The target was the ELMO domain of human ELMO domain-containing protein 2.

Target sequence: QHEELLMKLWNLLMPTKKLNARISKQWAEIGFQGDDPKTDFRGMGILGLINLVYFSENYTSEAHQILSRSNHPKLGYSYAIVGINLTEMAYSLLKSEALKFHLYNLVPGIPTMEHFHQFYCYLVYEFDKFWFEEEPESIMYFNLYREKFHEKIKGLL

Starting minibinder sequence: SGEILRLLFAFMSAPPPYKRELAKLVLQLSLYRPEDRERAIRETRRILDEFRRNPGDPKRQKELAEELIKFLEEERRKVKAAEQ

Computed backbone of the complex, before any changes:
């Protein structure tokens, strides 16, 4: 199942480029760190991959635009790694009372996993905007800016 | 601000034919310049308020959803044209 979703992710993000092998340096082109994306998902497991596929499938043009921006020579970031971090952030916020109350106040009915996936998509858009507005000196500051972004999102909830 | 998230969740209750398109168009506002975003949010909120005033009227809600999609598609076209 992970394998099917990984191949779907590649094909959605890189429709004109063939992946040479399941273990490949090509995965860095969509922002994974190693040759085997499974090692990047850590504690989020398949949920991180599901969110990456969800955004790429439901917002394909926008995913291509954001992937392209993530490859900016100065202000770039690791697209897939950031997506996994945003899944962790969304999950952390879901466990907190802030997101739960936000969902109950805004959703006329029972919140579903689709609301979680859409919240992830919102975070992808907002993080990309935030990162480029902040103009970090380098990707070495990712952890600092991730925490600033997390606090910003908490303040919006 | 968090207004885009509020709009996103409000329109996830829209009828299935419109839900995904409205979500897509609303999320795209995050990428607009502030003045374009603010203008689009104002009109979106106006239509949302009218949507809320008609909770038991599926025909009116359909009309409002179609009106909003048409508006947001036109705003996207204006923003895209200006980028070229």
């Amino acid at each position: 199942q992970h394998e099917e979703l990984l191949m779907k992710l590649w094909n959605l993000l890189m429709p004109t480029k063939k992946l040479n092998a399941r273990i490949s340096k090509q995965w860095a082109e969509i922002g994974f760190q190693g040759d085997d994306p499974k090692t990047d998902f850590r504690g989020m497991g398949i949920l991180g991959l599901i969110n990456l596929v969800y955004f790429s499938e439901n917002y394909t043009s926008e995913a291509h635009q954001i992937l392209s921006r993530s490859n900016h020579p100065k202000l770039g970031y690791s697209y897939a790694i950031v997506g996994i971090n945003l899944t962790e952030m969304a999950y952390s916020l879901l466990k907190s009372e802030a997101l739960k109350f936000h969902l109950y106040n805004l959703v006329p009915g029972i919140p579903t996993m689709e609301h979680f996936h859409q919240f992830y998509c919102y975070l992808v858009y907002e993080f990309d905007k935030f990162w480029f507005e902040e103009e970090p000196e380098s990707i070495m500051y990712f952890n600092l800016y991730r925490e600033k972004f997390h606090e910003k999102i908490k303040g919006l909830l | 601000s968090g207004e885009i998230l509020r709009l996103l969740f409000a329109f996830m209750s829209a009828p299935p034919p419109y839900k995904r398109e409205l979500a897509k168009l609303v999320l795209q506002l995050s990428l607009y310049r502030p003045e374009d975003r603010e203008r689009a949010i104002r009109e979106t909120r106006r239509i949302l308020d009218e949507f809320r005033r008609n909770p038991g009227d599926p025909k009116r809600q359909k009309e409002l959803a179609e009106e909003l999609i048409k508006f947001l598609e036109e705003e996207r076209r204006k923003v895209k044209a200006a980028e070229q």

All structures and outcomes here were computational predictions, and none was confirmed by experiment.

## Round 1: Q28H

Gln28, on the binder's second helix, lay against target Glu62 and hydrogen-bonded to it. Q28H came out level in the prediction, so the starting design remained the incumbent. Histidine kept the bond and also reached target Tyr125, apparently to no net benefit.

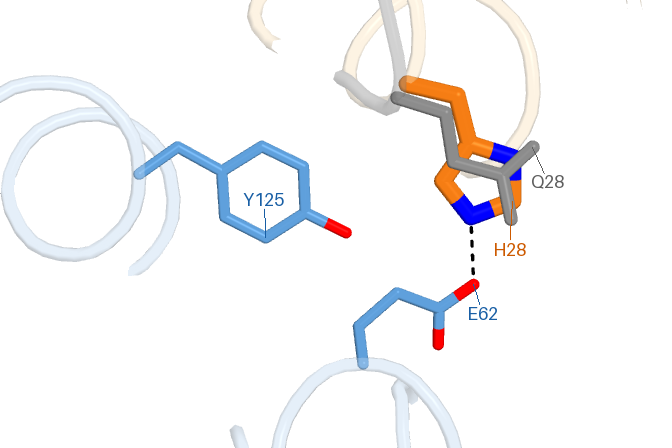
Q28H beside target Glu62 and Tyr125, with the old side chain gray, the new one orange and target residues blue. These views use one predicted model apiece and draw its polar contacts as dashes; the text counts only contacts that most of the models share.

## Round 2: K19Q

Binder Lys19, on helix 2, formed a salt bridge with target Glu114. K19Q brought a predicted loss. The binder could no longer be placed reliably, suggesting that the charge pair helped position this particular design.

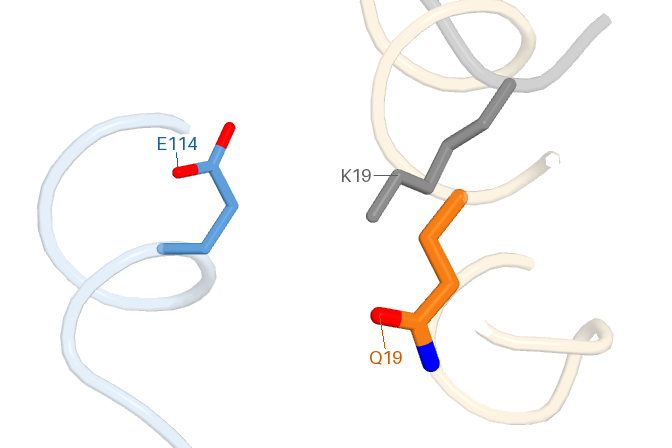
K19Q with target Glu114.

## Round 3: S1M+S13F

The binder's terminal Ser1 grazed target Tyr122 and Leu156, while Ser13 on helix 1 rested against target Pro108. The pair came out behind in the prediction. Its pose was uncertain, and neither larger side chain could be blamed individually.

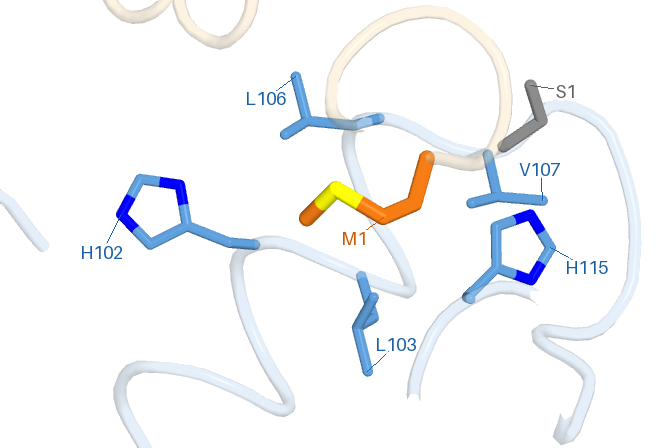
S1M, with the old binder laid onto the new pose, and target His102, Leu103, Leu106, Val107 and His115.

## Round 4: L68A

Leu68, on binder helix 4, had no consistent contact with the target. L68A gave a predicted gain and became the incumbent. Alanine also stayed off the interface, though binder Phe9 now reached target Val107. The helices may have settled differently, but the contacts offered no direct explanation.

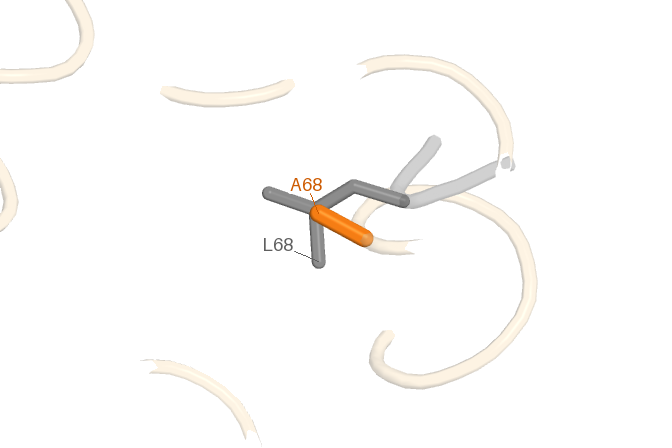
L68A, with no target residue near enough to draw.

## Round 5: L31Q

Binder Leu31, on helix 2, leaned on target Tyr125. L31Q left the prediction essentially unchanged and was not kept. Glutamine still met that ring. Binder Lys24 gained a salt bridge to target Glu62, while binder Ser30 traded target Tyr125 and Glu126 for Lys129, changes that perhaps cancelled out.

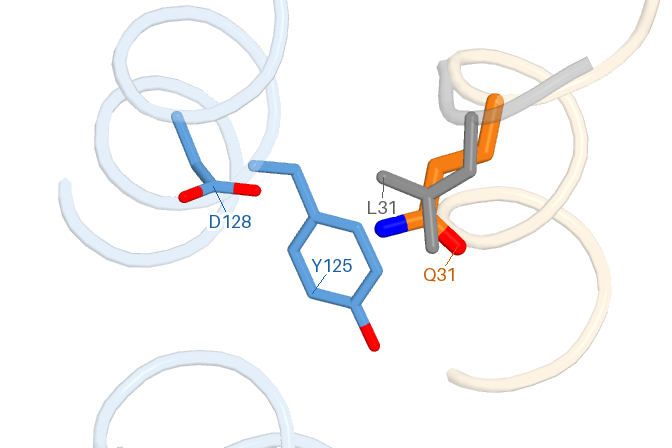
L31Q with target Tyr125 and Asp128.

## Round 6: S1L+L27M

Binder Ser1 made a backbone hydrogen bond to target Tyr122, and Leu27 on helix 2 sat among target Tyr59, Cys121, Tyr122 and Tyr125. A predicted loss followed. Met27 kept those neighbors, Leu1 only skimmed the target's end, and binder Ser30 lost target Tyr125 and Glu126. Flexible methionine may have fitted less well, but its effect was not isolated.

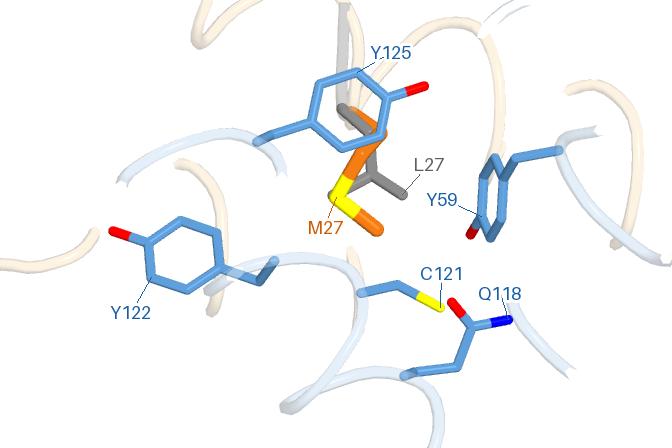
L27M among target Tyr59, Gln118, Cys121, Tyr122 and Tyr125.

## Round 7: R37Y

Arg37, on binder helix 3, lay near target Lys129, another positive charge. R37Y came out far behind in the prediction, with no dependable binding pose. Removing an apparent repulsion might have been expected to help, and the contacts did not explain the result.

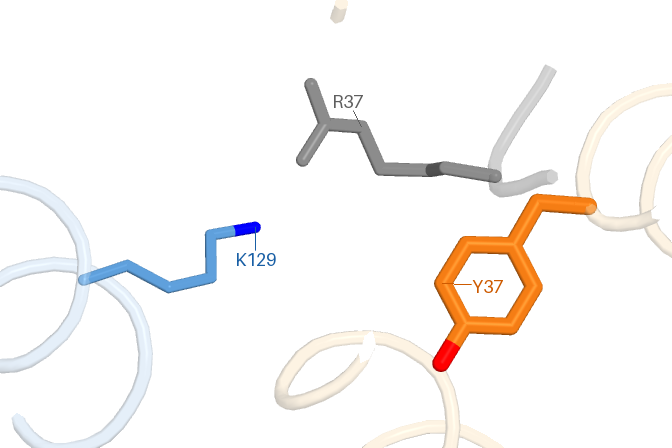
R37Y with target Lys129.

## Round 8: Q28H

Q28H returned on the L68A background, where binder Gln28 hydrogen-bonded to target Glu62. The prediction was a tie, and the incumbent stayed. Histidine again held Glu62 and touched target Tyr125, while binder Arg76 paired with Glu62 and binder Phe9 left target Val107, possibly an even trade.

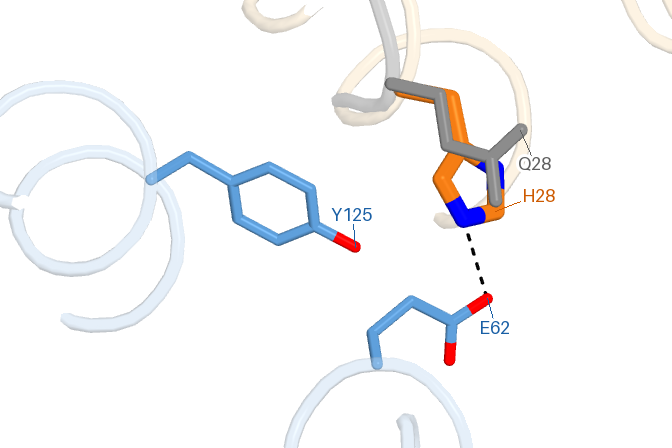
Q28H with target Glu62 and Tyr125.

## Round 9: A23N+S30I

On binder helix 2, Ala23 brushed target Tyr59 and Gln118, while Ser30 touched target Tyr125 and hydrogen-bonded to Glu126. Together the substitutions produced a large predicted gain and were carried forward.

Asn23 settled against target Tyr59. Ile30 spread across target Tyr122, Tyr125, Glu126 and Lys129, with a backbone hydrogen bond to Lys129, and binder Gly2 bonded backbone to backbone with target Leu156. Covering aromatic rings and the carbon stems of charged residues with isoleucine plausibly outweighed serine's lost bond, although neither substitution was tested alone.

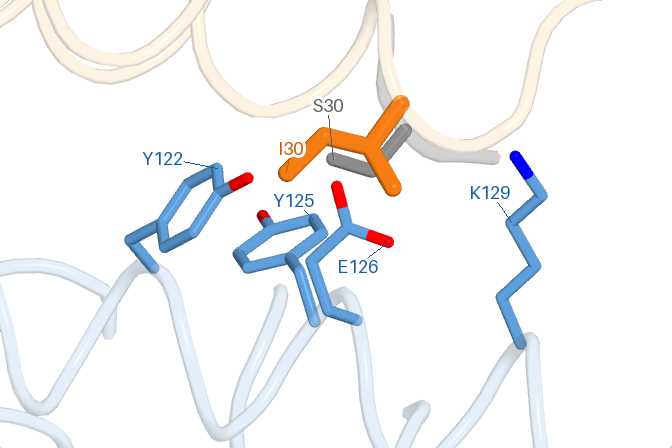
S30I against target Tyr122, Tyr125, Glu126 and Lys129.

## Round 10: R6Y+L27I

Binder Arg6, on helix 1, lay along target Leu106, and binder Leu27 contacted target Tyr59, Cys121, Tyr122 and Tyr125. This combination fell behind in the prediction. Tyr6 retained Leu106, but Ile27 no longer reached Tyr122. Branching closer to the backbone may have suited that site poorly, though R6Y could also have contributed.

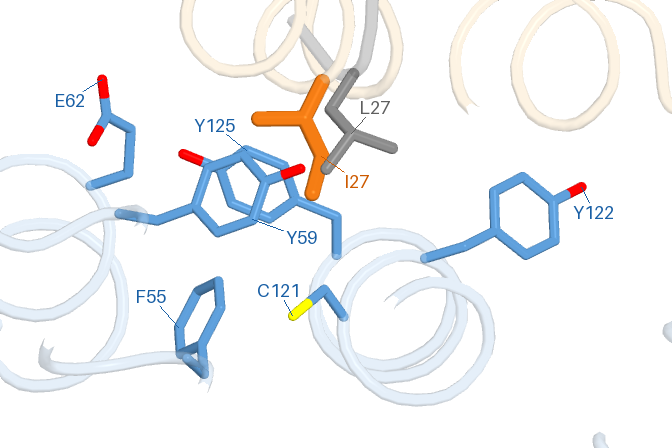
L27I among target Phe55, Tyr59, Glu62, Cys121, Tyr122 and Tyr125.

## Round 11: Q28L+I30V

Binder Gln28 now only grazed target Glu62 and Tyr125, whereas Ile30 covered target Tyr122, Tyr125, Glu126 and Lys129. The result was a predicted loss. Leu28 remained peripheral, and Val30 kept its packing partners but lacked the backbone bond to Lys129. Either valine's smaller size or an exposed leucine could have been responsible.

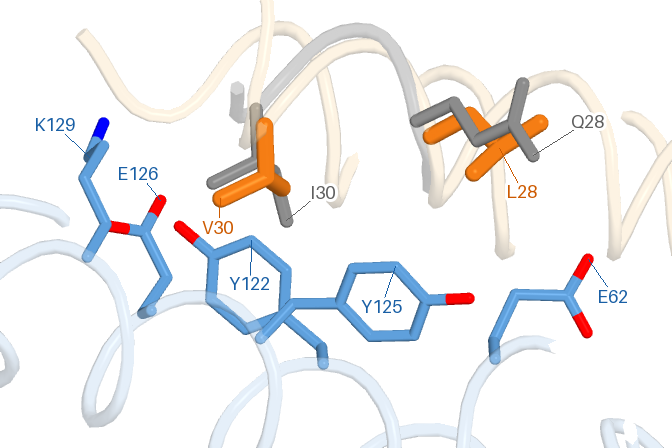
Q28L+I30V with target Glu62, Tyr122, Tyr125, Glu126 and Lys129.

## Round 12: Q28H

With binder Gln28 still at the fringe of target Glu62 and Tyr125, Q28H was tried on the newer incumbent. It came out behind in the prediction. Histidine engaged both residues, but binder Leu5, Phe9 and Asn23 lost target Leu106, Val107 and Tyr59, respectively. Contacts gained elsewhere seemingly failed to compensate.

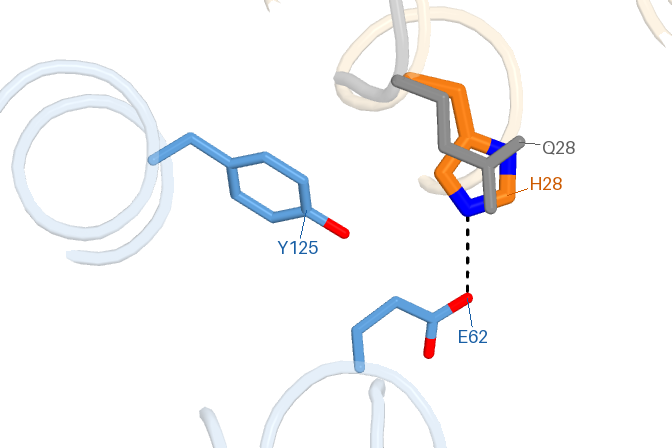
Q28H near target Glu62 and Tyr125.

## Round 13: L31Q

Binder Leu31, now next to Ile30, still rested on target Tyr125. L31Q edged slightly ahead in the prediction and became the incumbent. Glutamine preserved that contact, binder Phe9 regained target Leu103, and binder Arg52 hydrogen-bonded to the backbone of target Leu106. The small benefit may therefore have been indirect.

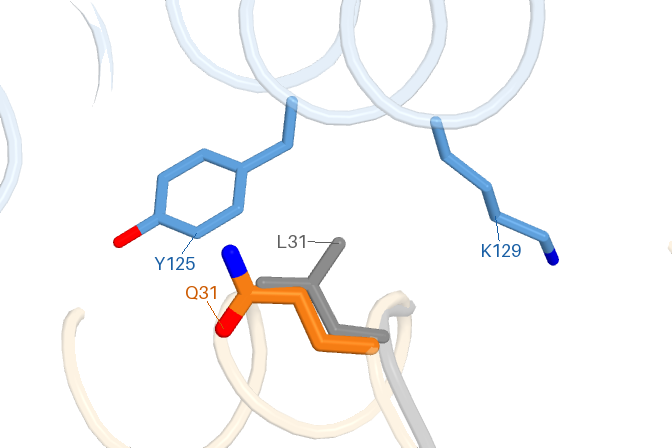
L31Q with target Tyr125 and Lys129.

## Round 14: Q28H+D49R

Binder Gln28 lightly touched target Glu62 and Tyr125, and Asp49 on helix 3 had no stable target partner. The pair yielded neither a predicted gain nor a loss and was dropped. His28 bonded to Glu62 and Arg49 stayed unengaged. A new bond from binder Gln31 to target Gln65 perhaps offset the loss of binder Arg52's bond.

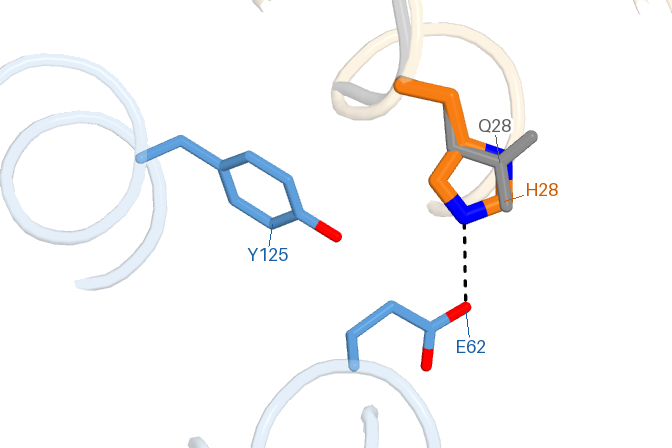
Q28H alongside target Glu62 and Tyr125.

## Round 15: G2H

Gly2, in the binder's opening loop, made glancing contact with target Leu156. The prediction scarcely moved with G2H, leaving the incumbent in place. Histidine met target His102, but binder Phe9 and Arg52 let go of target Leu106 and binder Ile30 lost its packing against target Lys129, probably erasing any advantage.

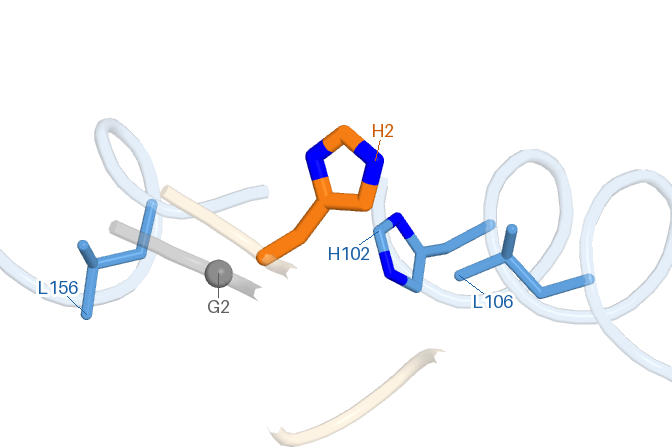
G2H with target His102, Leu106 and Leu156.

## Round 16: Q28H

Binder Gln28, skimming target Glu62 and Tyr125, was next replaced without D49R. Q28H finished even in the prediction and was not adopted. The same hydrogen bonds came and went as in round 14, again suggesting that engaging Glu62 added little overall.

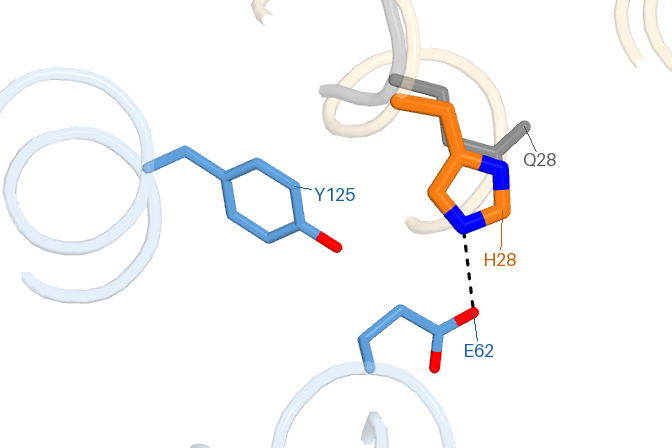
Q28H next to target Glu62 and Tyr125.

## Round 17: N23H

Binder Asn23 sat against target Tyr59. N23H registered a predicted loss, even though histidine kept Tyr59 and added packing and a hydrogen bond with target Gln118. Binder Arg52's bond disappeared, but that had also happened in neutral rounds, so the cause remained unclear.

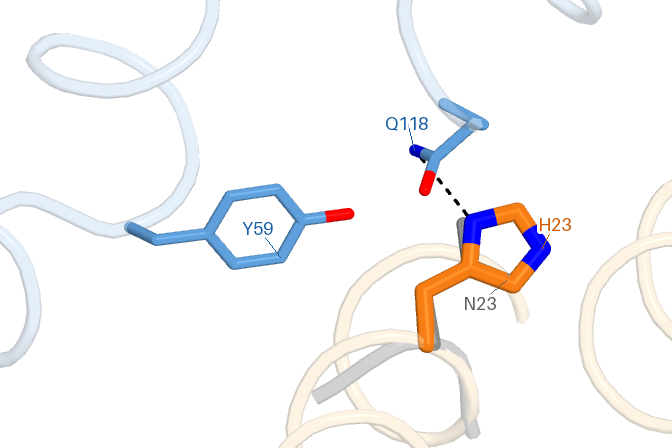
N23H with target Tyr59 and Gln118.

## Round 18: K19Q

Binder Lys19 still formed its salt bridge with target Glu114. This time K19Q came out level in the prediction, and lysine was retained. Glutamine found no lasting target contact. Compared with round 2, the improved interface may have depended less on the charge pair.

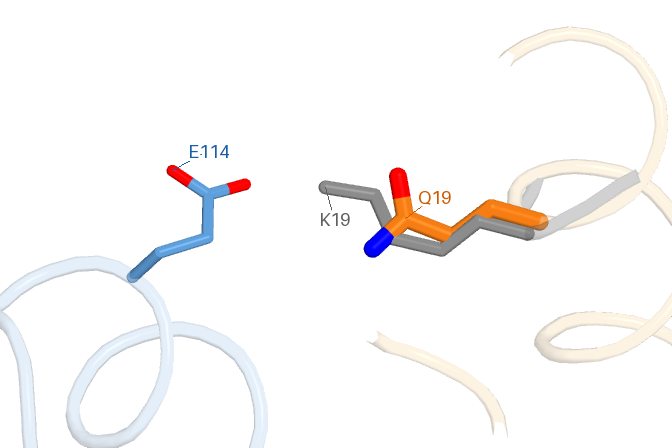
K19Q beside target Glu114.

## Final design

The best design was the incumbent from round 13, carrying A23N+S30I+L31Q+L68A. It came out far ahead of the start in the prediction, with a confidently modelled interface.

Final sequence: SGEILRLLFAFMSAPPPYKRELNKLVLQLIQYRPEDRERAIRETRRILDEFRRNPGDPKRQKELAEEAIKFLEEERRKVKAAEQ

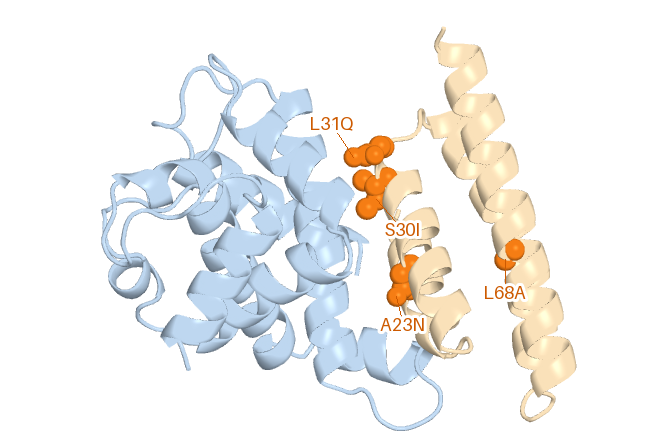
The final complex, with the target pale blue, the binder pale orange and the side chains changed from the start as orange spheres.

The predictions favored a largely hydrophobic face built from two binder helices. On helix 1, Ile4, Leu5, Leu8, Phe9 and Met12 covered the target surface around His102, Leu106, His115, Gln118, Phe119 and Tyr122, although those binder positions were never varied. On helix 2, the preferred combination was leucine at 27 and isoleucine at 30 against the target's tyrosines, with a compact asparagine at 23 beside target Tyr59. Glutamine served at 31, and alanine at 68 helped from outside the interface.

The predictions argued against tyrosine in place of binder Arg37, against histidine at 23 and, from paired substitutions only, against methionine or isoleucine at 27 and valine at 30. A positive charge at 19, facing target Glu114, mattered in the starting design but was dispensable later. Histidine at 28 repeatedly added contacts without a predicted gain, so extra contacts alone were a poor guide.